# A nanobody against a Vagococcus DUF3892 protein

The surface covered by this nanobody lay on a small DUF3892 domain-containing protein from Vagococcus. It was built from β-strands and their adjoining loops, and it mixed aromatic and aliphatic side chains with histidines and small polar residues.

Target sequence: MIQHVTHIRIRNTEKQGTESIIEVLLALGETRPIKTMIEYLGIGGQYYYFNSTSDVTYIESVHPLYKDSYIRSCNYDGVYDNLMSLPHF

Starting nanobody: QVQLVESGGGSVQAGGSLRLSCAASGSISSILERAWFRQAPGKGREGVAVIGIKSPGTDAVKGRFTISQDNAKNTLYLQMNSLKPEDTAMYYCAAISKDFDYSPQYPLDLYGYWGQGTQVTVSS

Co-folded model of the target and the binder:
């Protein structure tokens, strides 16, 4: 099943970019913590958002060695993650 | 401008099924996503299911409702099975278009176009 992400909530920490995201708001009204998002991705679920040019962009989980997992755009190019441009809540 | 018109609502006994339709007209090429929302009396609108132009859609309401679309007819569907009295509500079709503002306050604000709604009433 696929879900549409409309907003992000970030934490003011030492983390940068999408690593600071702690939960999202879905189009259907649910707030979802990133832990739950990562579990859903792990069982074959999908998330997308509309980037600044109205294109569909998919979200992936990232699992660093010895660090917390986080989410980011699948097309992240190493410079700027458009996921950070979503409205904050 | 996009116009959305819902149909297929009505009264049904608990355990029954209904299929809602939402015909789209106007600037169809601008549509990025369509969704079903519902509103029971005295409550806010809640999301039921979403489908994007390139996505298979979501299952909604614990797998009882299925969203689908026929792009050739520009029509969105909601198949509702195993209906319960709690499903009684006005059901709305909604759409996101390319000319949408990217700084909405709430998820509902993304949906710039709405139909008039179709009433679904489920009796026990």
């Amino acid at each position: 099943m696929i879900q549409h992400v409309t907003h992000i909530r970030i934490r003011n920490t030492e983390k940068q970019g999408t690593e600071s995201i702690i939960e999202v708001l879905l189009a259907l009204g649910e707030t979802r913590p990133i832990k739950t998002m990562i579990e859903y991705l792990g069982i074959g679920g999908q998330y997308y958002y509309f980037n600044s040019t109205s294109d569909v962009t998919y979200i992936e989980s990232v699992h660093p060695l010895y660090k917390d997992s986080y989410i980011r755009s699948c097309n992240y190019d190493g410079v700027y993650d458009n996921l950070m441009s979503l409205p904050h809540f | 401008q996009v116009q959305l018109v819902e149909s297929g609502g009505g009264s049904v006994q608990a355990g029954g099924s209904l299929r809602l339709s939402c015909a789209a007209s106007g600037s169809i090429s601008s549509i990025l996503e369509r969704a079903w929302f519902r509103q029971a009396p005295g409550k806010g609108r809640e999301g039921v299911a979403v489908i994007g132009i390139k996505s298979p859609g979501t299952d909604a309401v614990k797998g009882r409702f299925t969203i689908s679309q026929d792009n050739a007819k520009n029509t969105l569907y909601l198949q509702m099975n195993s209906l319960k009295p709690e499903d009684t509500a006005m059901y709305y079709c909604a759409a996101i278009s390319k000319d949408f503002d990217y700084s909405p306050q709430y998820p509902l604000d993304l949906y710039g176009y709405w139909g008039q709604g179709t009433q679904v009433t489920v009796s026990s």

All structures and binding outcomes here were computed, and none was tested by experiment. Each mutant was made from the best design so far, called the current lead, and compared with it.

## 1. V50→F

Binder V50, in CDR2, rested against target L28. With phenylalanine in its place, the nanobody was predicted to bind much more weakly than the starting design. No reliable pose emerged, but the ring was probably too large for the space beside L28.

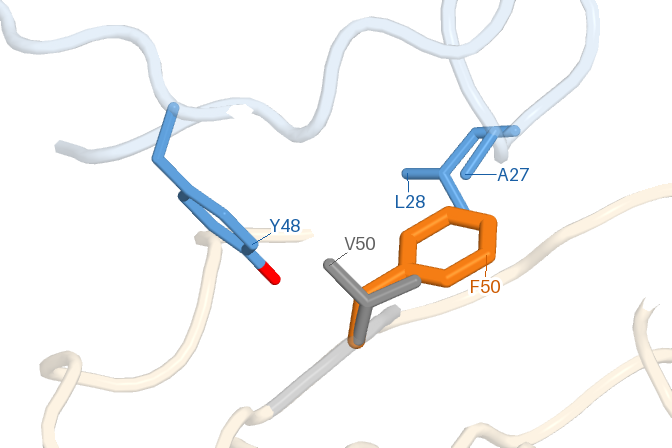
V50→F overlaid on the earlier pose, with the old side chain gray, the new one orange and target A27, L28 and Y48 blue. The close-ups each come from a single predicted structure, whose polar contacts are dashed; the discussion ignores those that don't recur across predictions.

## 2. L110→I

Binder L110, in CDR3, lay against target T6. Its isomer isoleucine gave far weaker predicted binding and an uncertain placement. Since size and hydrophobicity hardly changed, branching closer to the backbone may have spoiled the fit or the shape of the loop.

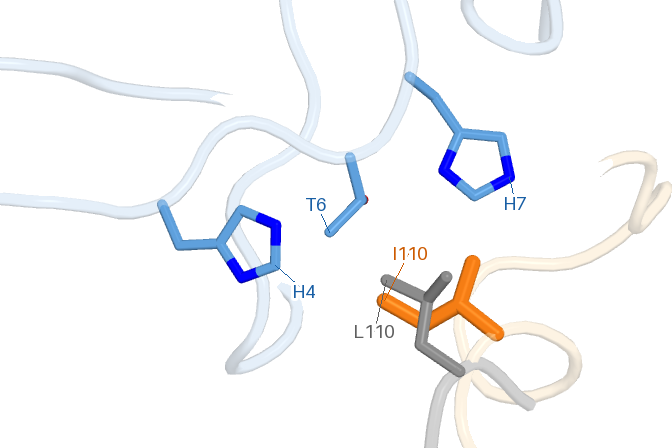
L110→I with target H4, T6 and H7.

## 3. Y111→A

In CDR3, binder Y111 only grazed target H4 and A27. The alanine mutant was predicted to bind much more weakly and could not be placed reliably. Such light contacts did not explain the loss, though the ring may have braced CDR3 itself.

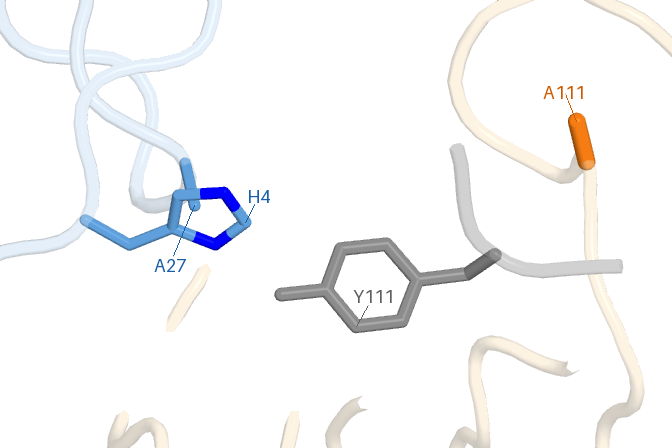
Y111→A overlaid on the earlier pose, beside target H4 and A27.

## 4. E33→D

Binder E33, in CDR1, hydrogen-bonded to target H4 and Y48 and pressed against H4 and F50. Shortening it to aspartate weakened predicted binding sharply and left no dependable pose. The charge survived, so the carboxylate probably needed glutamate's full reach to meet both partners.

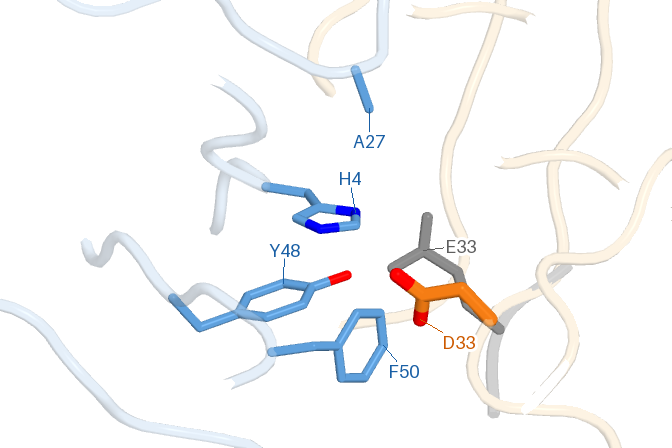
E33→D overlaid on the earlier pose, with target H4, A27, Y48 and F50.

## 5. E33→M

The same binder glutamate, bridging target H4 and Y48, was next exchanged for methionine. This mutant was also predicted to bind far more weakly, with its position unresolved. Methionine offered length without comparable hydrogen bonding, which suggested that filling the space was insufficient.

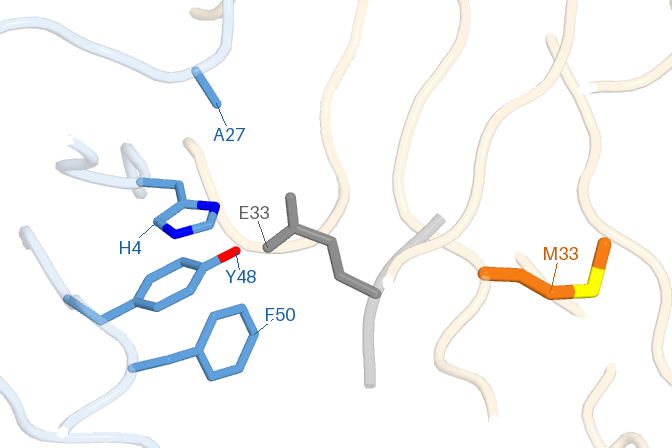
E33→M overlaid on the earlier pose, with target H4, A27, Y48 and F50.

## 6. Y106→E

Binder Y106, in CDR3, brushed target H7. Predicted binding was about the same with glutamate, and the mutation was not kept. The new residue touched H7 just as lightly, while binder L32 picked up a contact with target S54. The ring apparently contributed little.

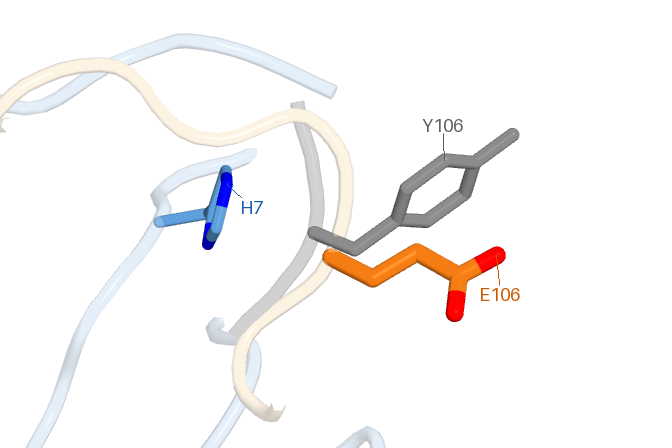
Y106→E beside target H7.

## 7. L32→F

Binder L32, in CDR1, sat against target F50. The phenylalanine mutant was predicted to bind more weakly and gave no trustworthy pose. Two aromatic rings can pair well, but this site may have lacked the room or the angle for it.

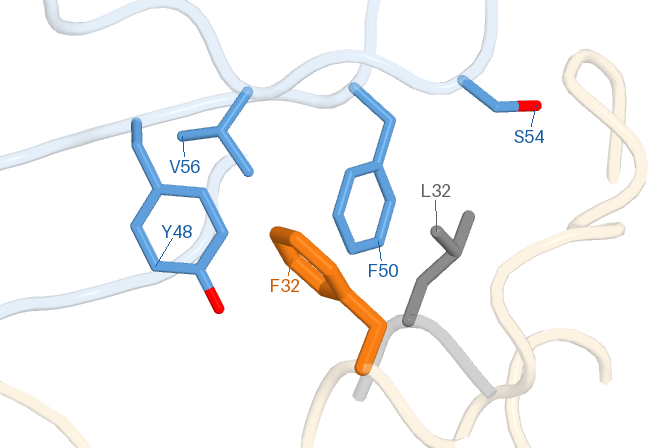
L32→F with target Y48, F50, S54 and V56.

## 8. P104→L

Binder P104, in CDR3, touched target P87 and hydrogen-bonded through its backbone to target H7. Leucine left predicted binding essentially unchanged, so the starting design remained the current lead.

The bond to H7 persisted and the P87 contact disappeared. Binder Y102 gained contact with target T6 and hydrogen bonds to target H4 and the F50 backbone, so gains and losses may have cancelled.

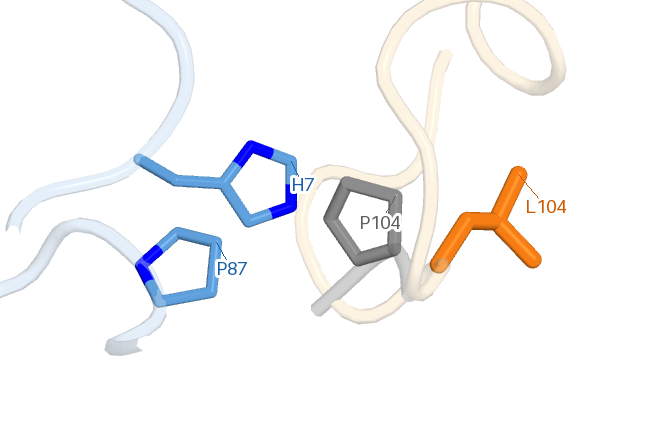
P104→L with target H7 and P87.

## 9. P104→G

Binder P104, with its backbone bond to target H7 and its contact with P87, was then changed to glycine. The mutant was predicted to bind more tightly and became the current lead.

G104 kept only the H7 bond. Binder T58 gained a hydrogen bond to the backbone of target I2, and binder Y102 bonded to target H4 and met T6. Leucine had produced those Y102 contacts too, so they could not alone explain the improvement. Glycine's backbone freedom may have let CDR3 settle with less strain.

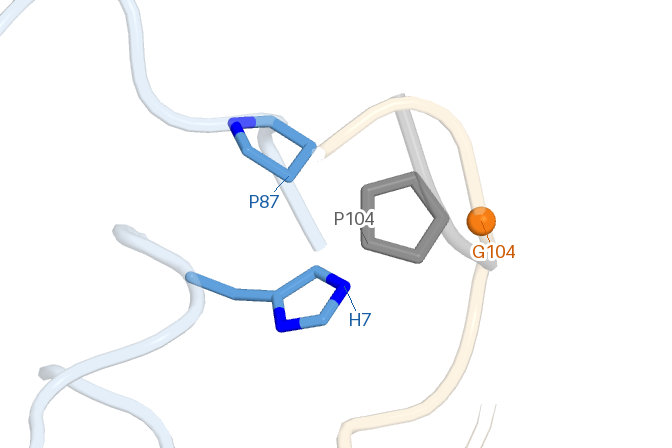
P104→G with target H7 and P87.

## 10. D101→R

Binder D101, in CDR3, had no lasting contact with the target. With arginine there, the nanobody was predicted to bind about as tightly as the current lead, which stayed in place. R101 found no steady partner either, the likely reason that charge reversal mattered little. Elsewhere, binder Y102 added packing against target H4, and binder Q105 lost its backbone bond to target H7.

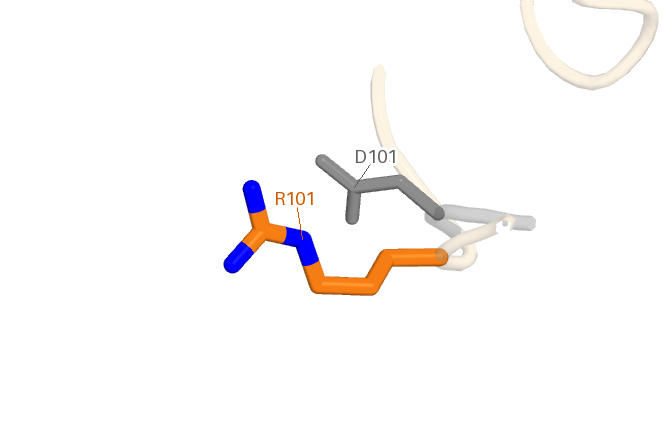
D101→R, with no target residue near enough to be drawn.

## 11. E33→Q

Binder E33, the hydrogen-bond partner of target H4 and Y48, was converted to its amide. Predicted binding became much weaker, and no reliable pose was found. Glutamine nearly preserved the shape but removed the charge. Together with aspartate and methionine, it implied that the site needed both reach and a carboxylate.

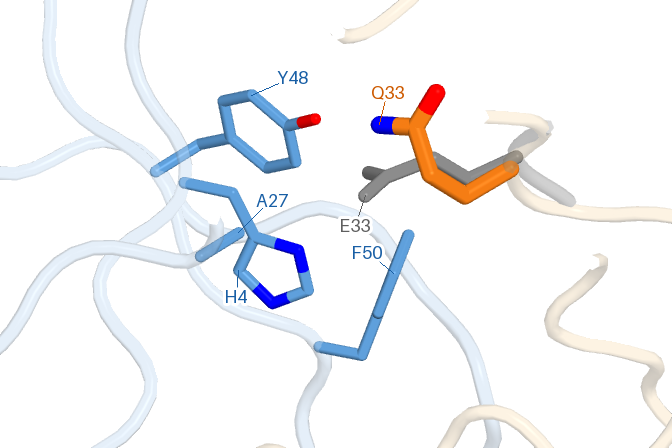
E33→Q overlaid on the earlier pose, with target H4, A27, Y48 and F50.

## 12. F100→L

Binder F100, in CDR3, leaned on target F50 and S54. The leucine mutant was predicted to bind far more weakly. L100 held no steady contact, and binder Y102 lost its packing against target T6 and its bonds to target H4 and the F50 backbone. The ring therefore seemed both to cover the target and to position its neighbour in the loop.

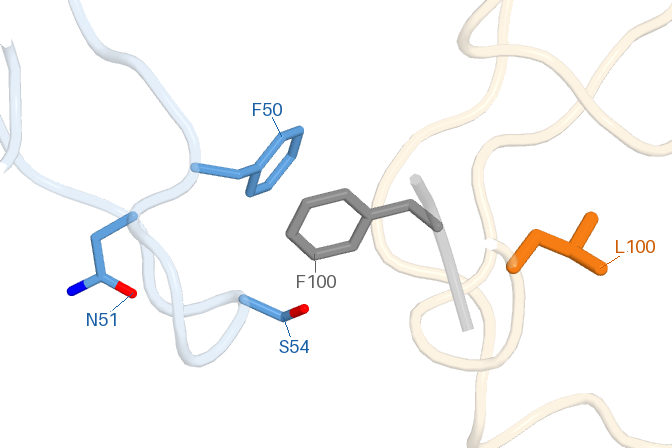
F100→L with target F50, N51 and S54.

## 13. Y111→I

In the current lead, binder Y111 made only glancing contact with target A27. Isoleucine led to much weaker predicted binding and an unsettled pose. A larger aliphatic group had now failed as alanine had, hinting at a structural need for tyrosine's ring or hydroxyl.

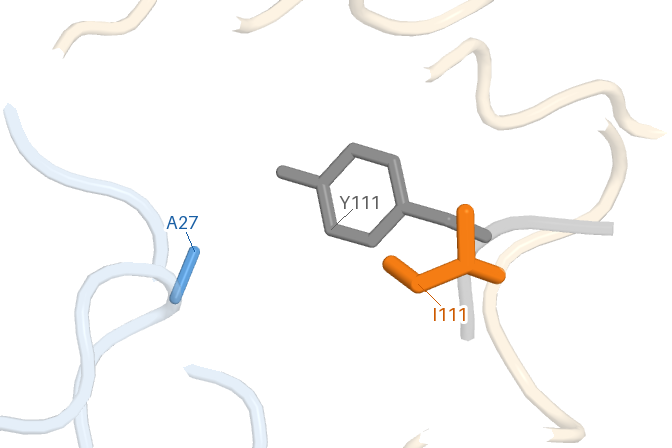
Y111→I overlaid on the earlier pose, beside target A27.

## 14. T58→V

Binder T58, in CDR2, contacted target M1 and I2 and hydrogen-bonded to the I2 backbone. Valine made no appreciable difference to predicted binding and was not carried forward. It lost the bond and merely skimmed I2, so these contacts at the target's N-terminus appeared dispensable.

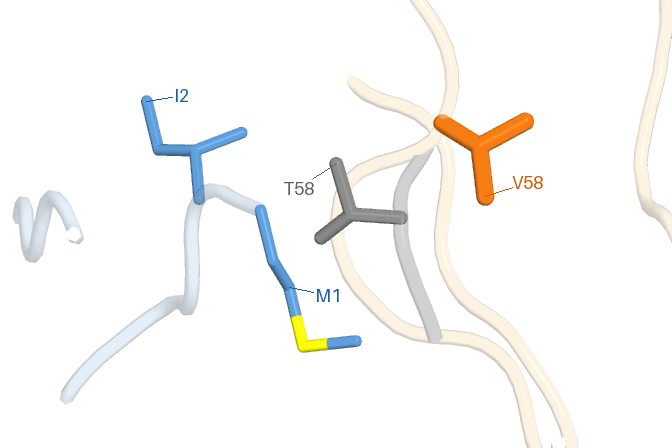
T58→V with target M1 and I2.

## 15. G52→L

Binder G52, in CDR2, had no side chain and no persistent contact with the target. Leucine gave tighter predicted binding, and this mutant, still carrying P104→G, became the current lead.

L52 nestled against target Y48, F50 and V56. Covering this hydrophobic patch probably outweighed the loss of binder T58's bond to target I2 and of binder P107's contact with target T6.

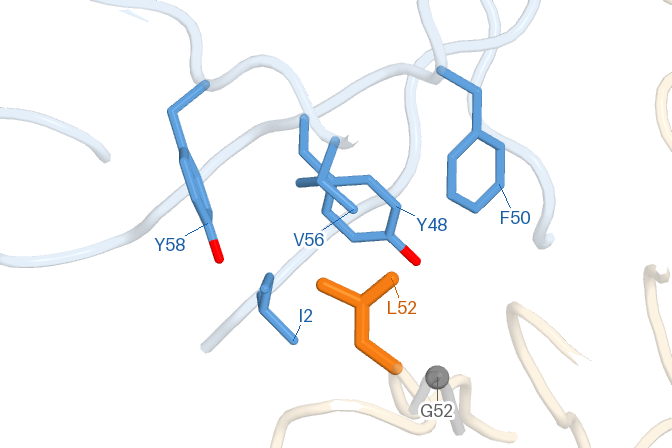
G52→L with target I2, Y48, F50, V56 and Y58.

## 16. V50→T

Binder V50, still against target L28, was replaced by the similarly shaped threonine. The mutant was predicted to bind much more weakly and was set aside.

T50 still touched L28, but binder I96 lost contact with target F50, binder Y102 left target T6, and binder Q105 lost its backbone bond to target H7. Burying a hydroxyl beside leucine may have been costly enough to shift the interface. With phenylalanine also disfavored, the position seemed to need a compact, nonpolar group.

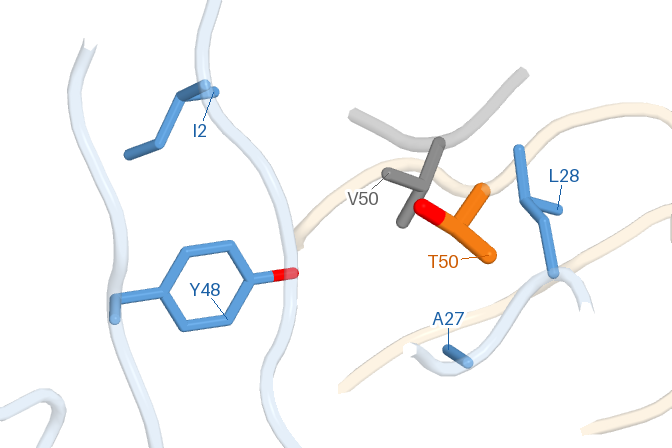
V50→T with target I2, A27, L28 and Y48.

## The final design and what the target favored

The best design carried G52→L and P104→G. Its interface was modelled with confidence, and it was predicted to bind much more tightly than the start.

Final nanobody: QVQLVESGGGSVQAGGSLRLSCAASGSISSILERAWFRQAPGKGREGVAVILIKSPGTDAVKGRFTISQDNAKNTLYLQMNSLKPEDTAMYYCAAISKDFDYSGQYPLDLYGYWGQGTQVTVSS

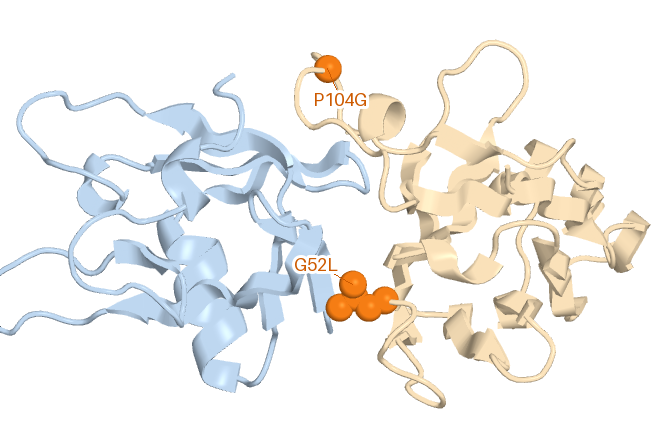
The final complex, with the target pale blue, the binder pale orange and the mutations G52→L and P104→G as orange spheres.

The predictions favored hydrophobic cover around target F50, supplied by binder L32, L52, I96 and F100, with a glutamate at binder position 33 bridging target H4 and Y48. Target L28 was best met by valine at binder position 50, and it also shared a backbone hydrogen bond with framework G47.

In CDR3, glycine was favored at 104, where its backbone and that of Q105 bonded to target H7. Binder Y102 linked target H4 to the F50 backbone, and binder P107 covered target H7 and L25 to A27. Leucine was preferred at binder position 110 and tyrosine at 111, while positions 58, 101 and 106 each tolerated the one substitution tried.

The predictions argued against shortening or neutralizing binder E33, enlarging L32, adding bulk or polarity at V50, moving the branch of L110, and removing the rings of F100 or Y111.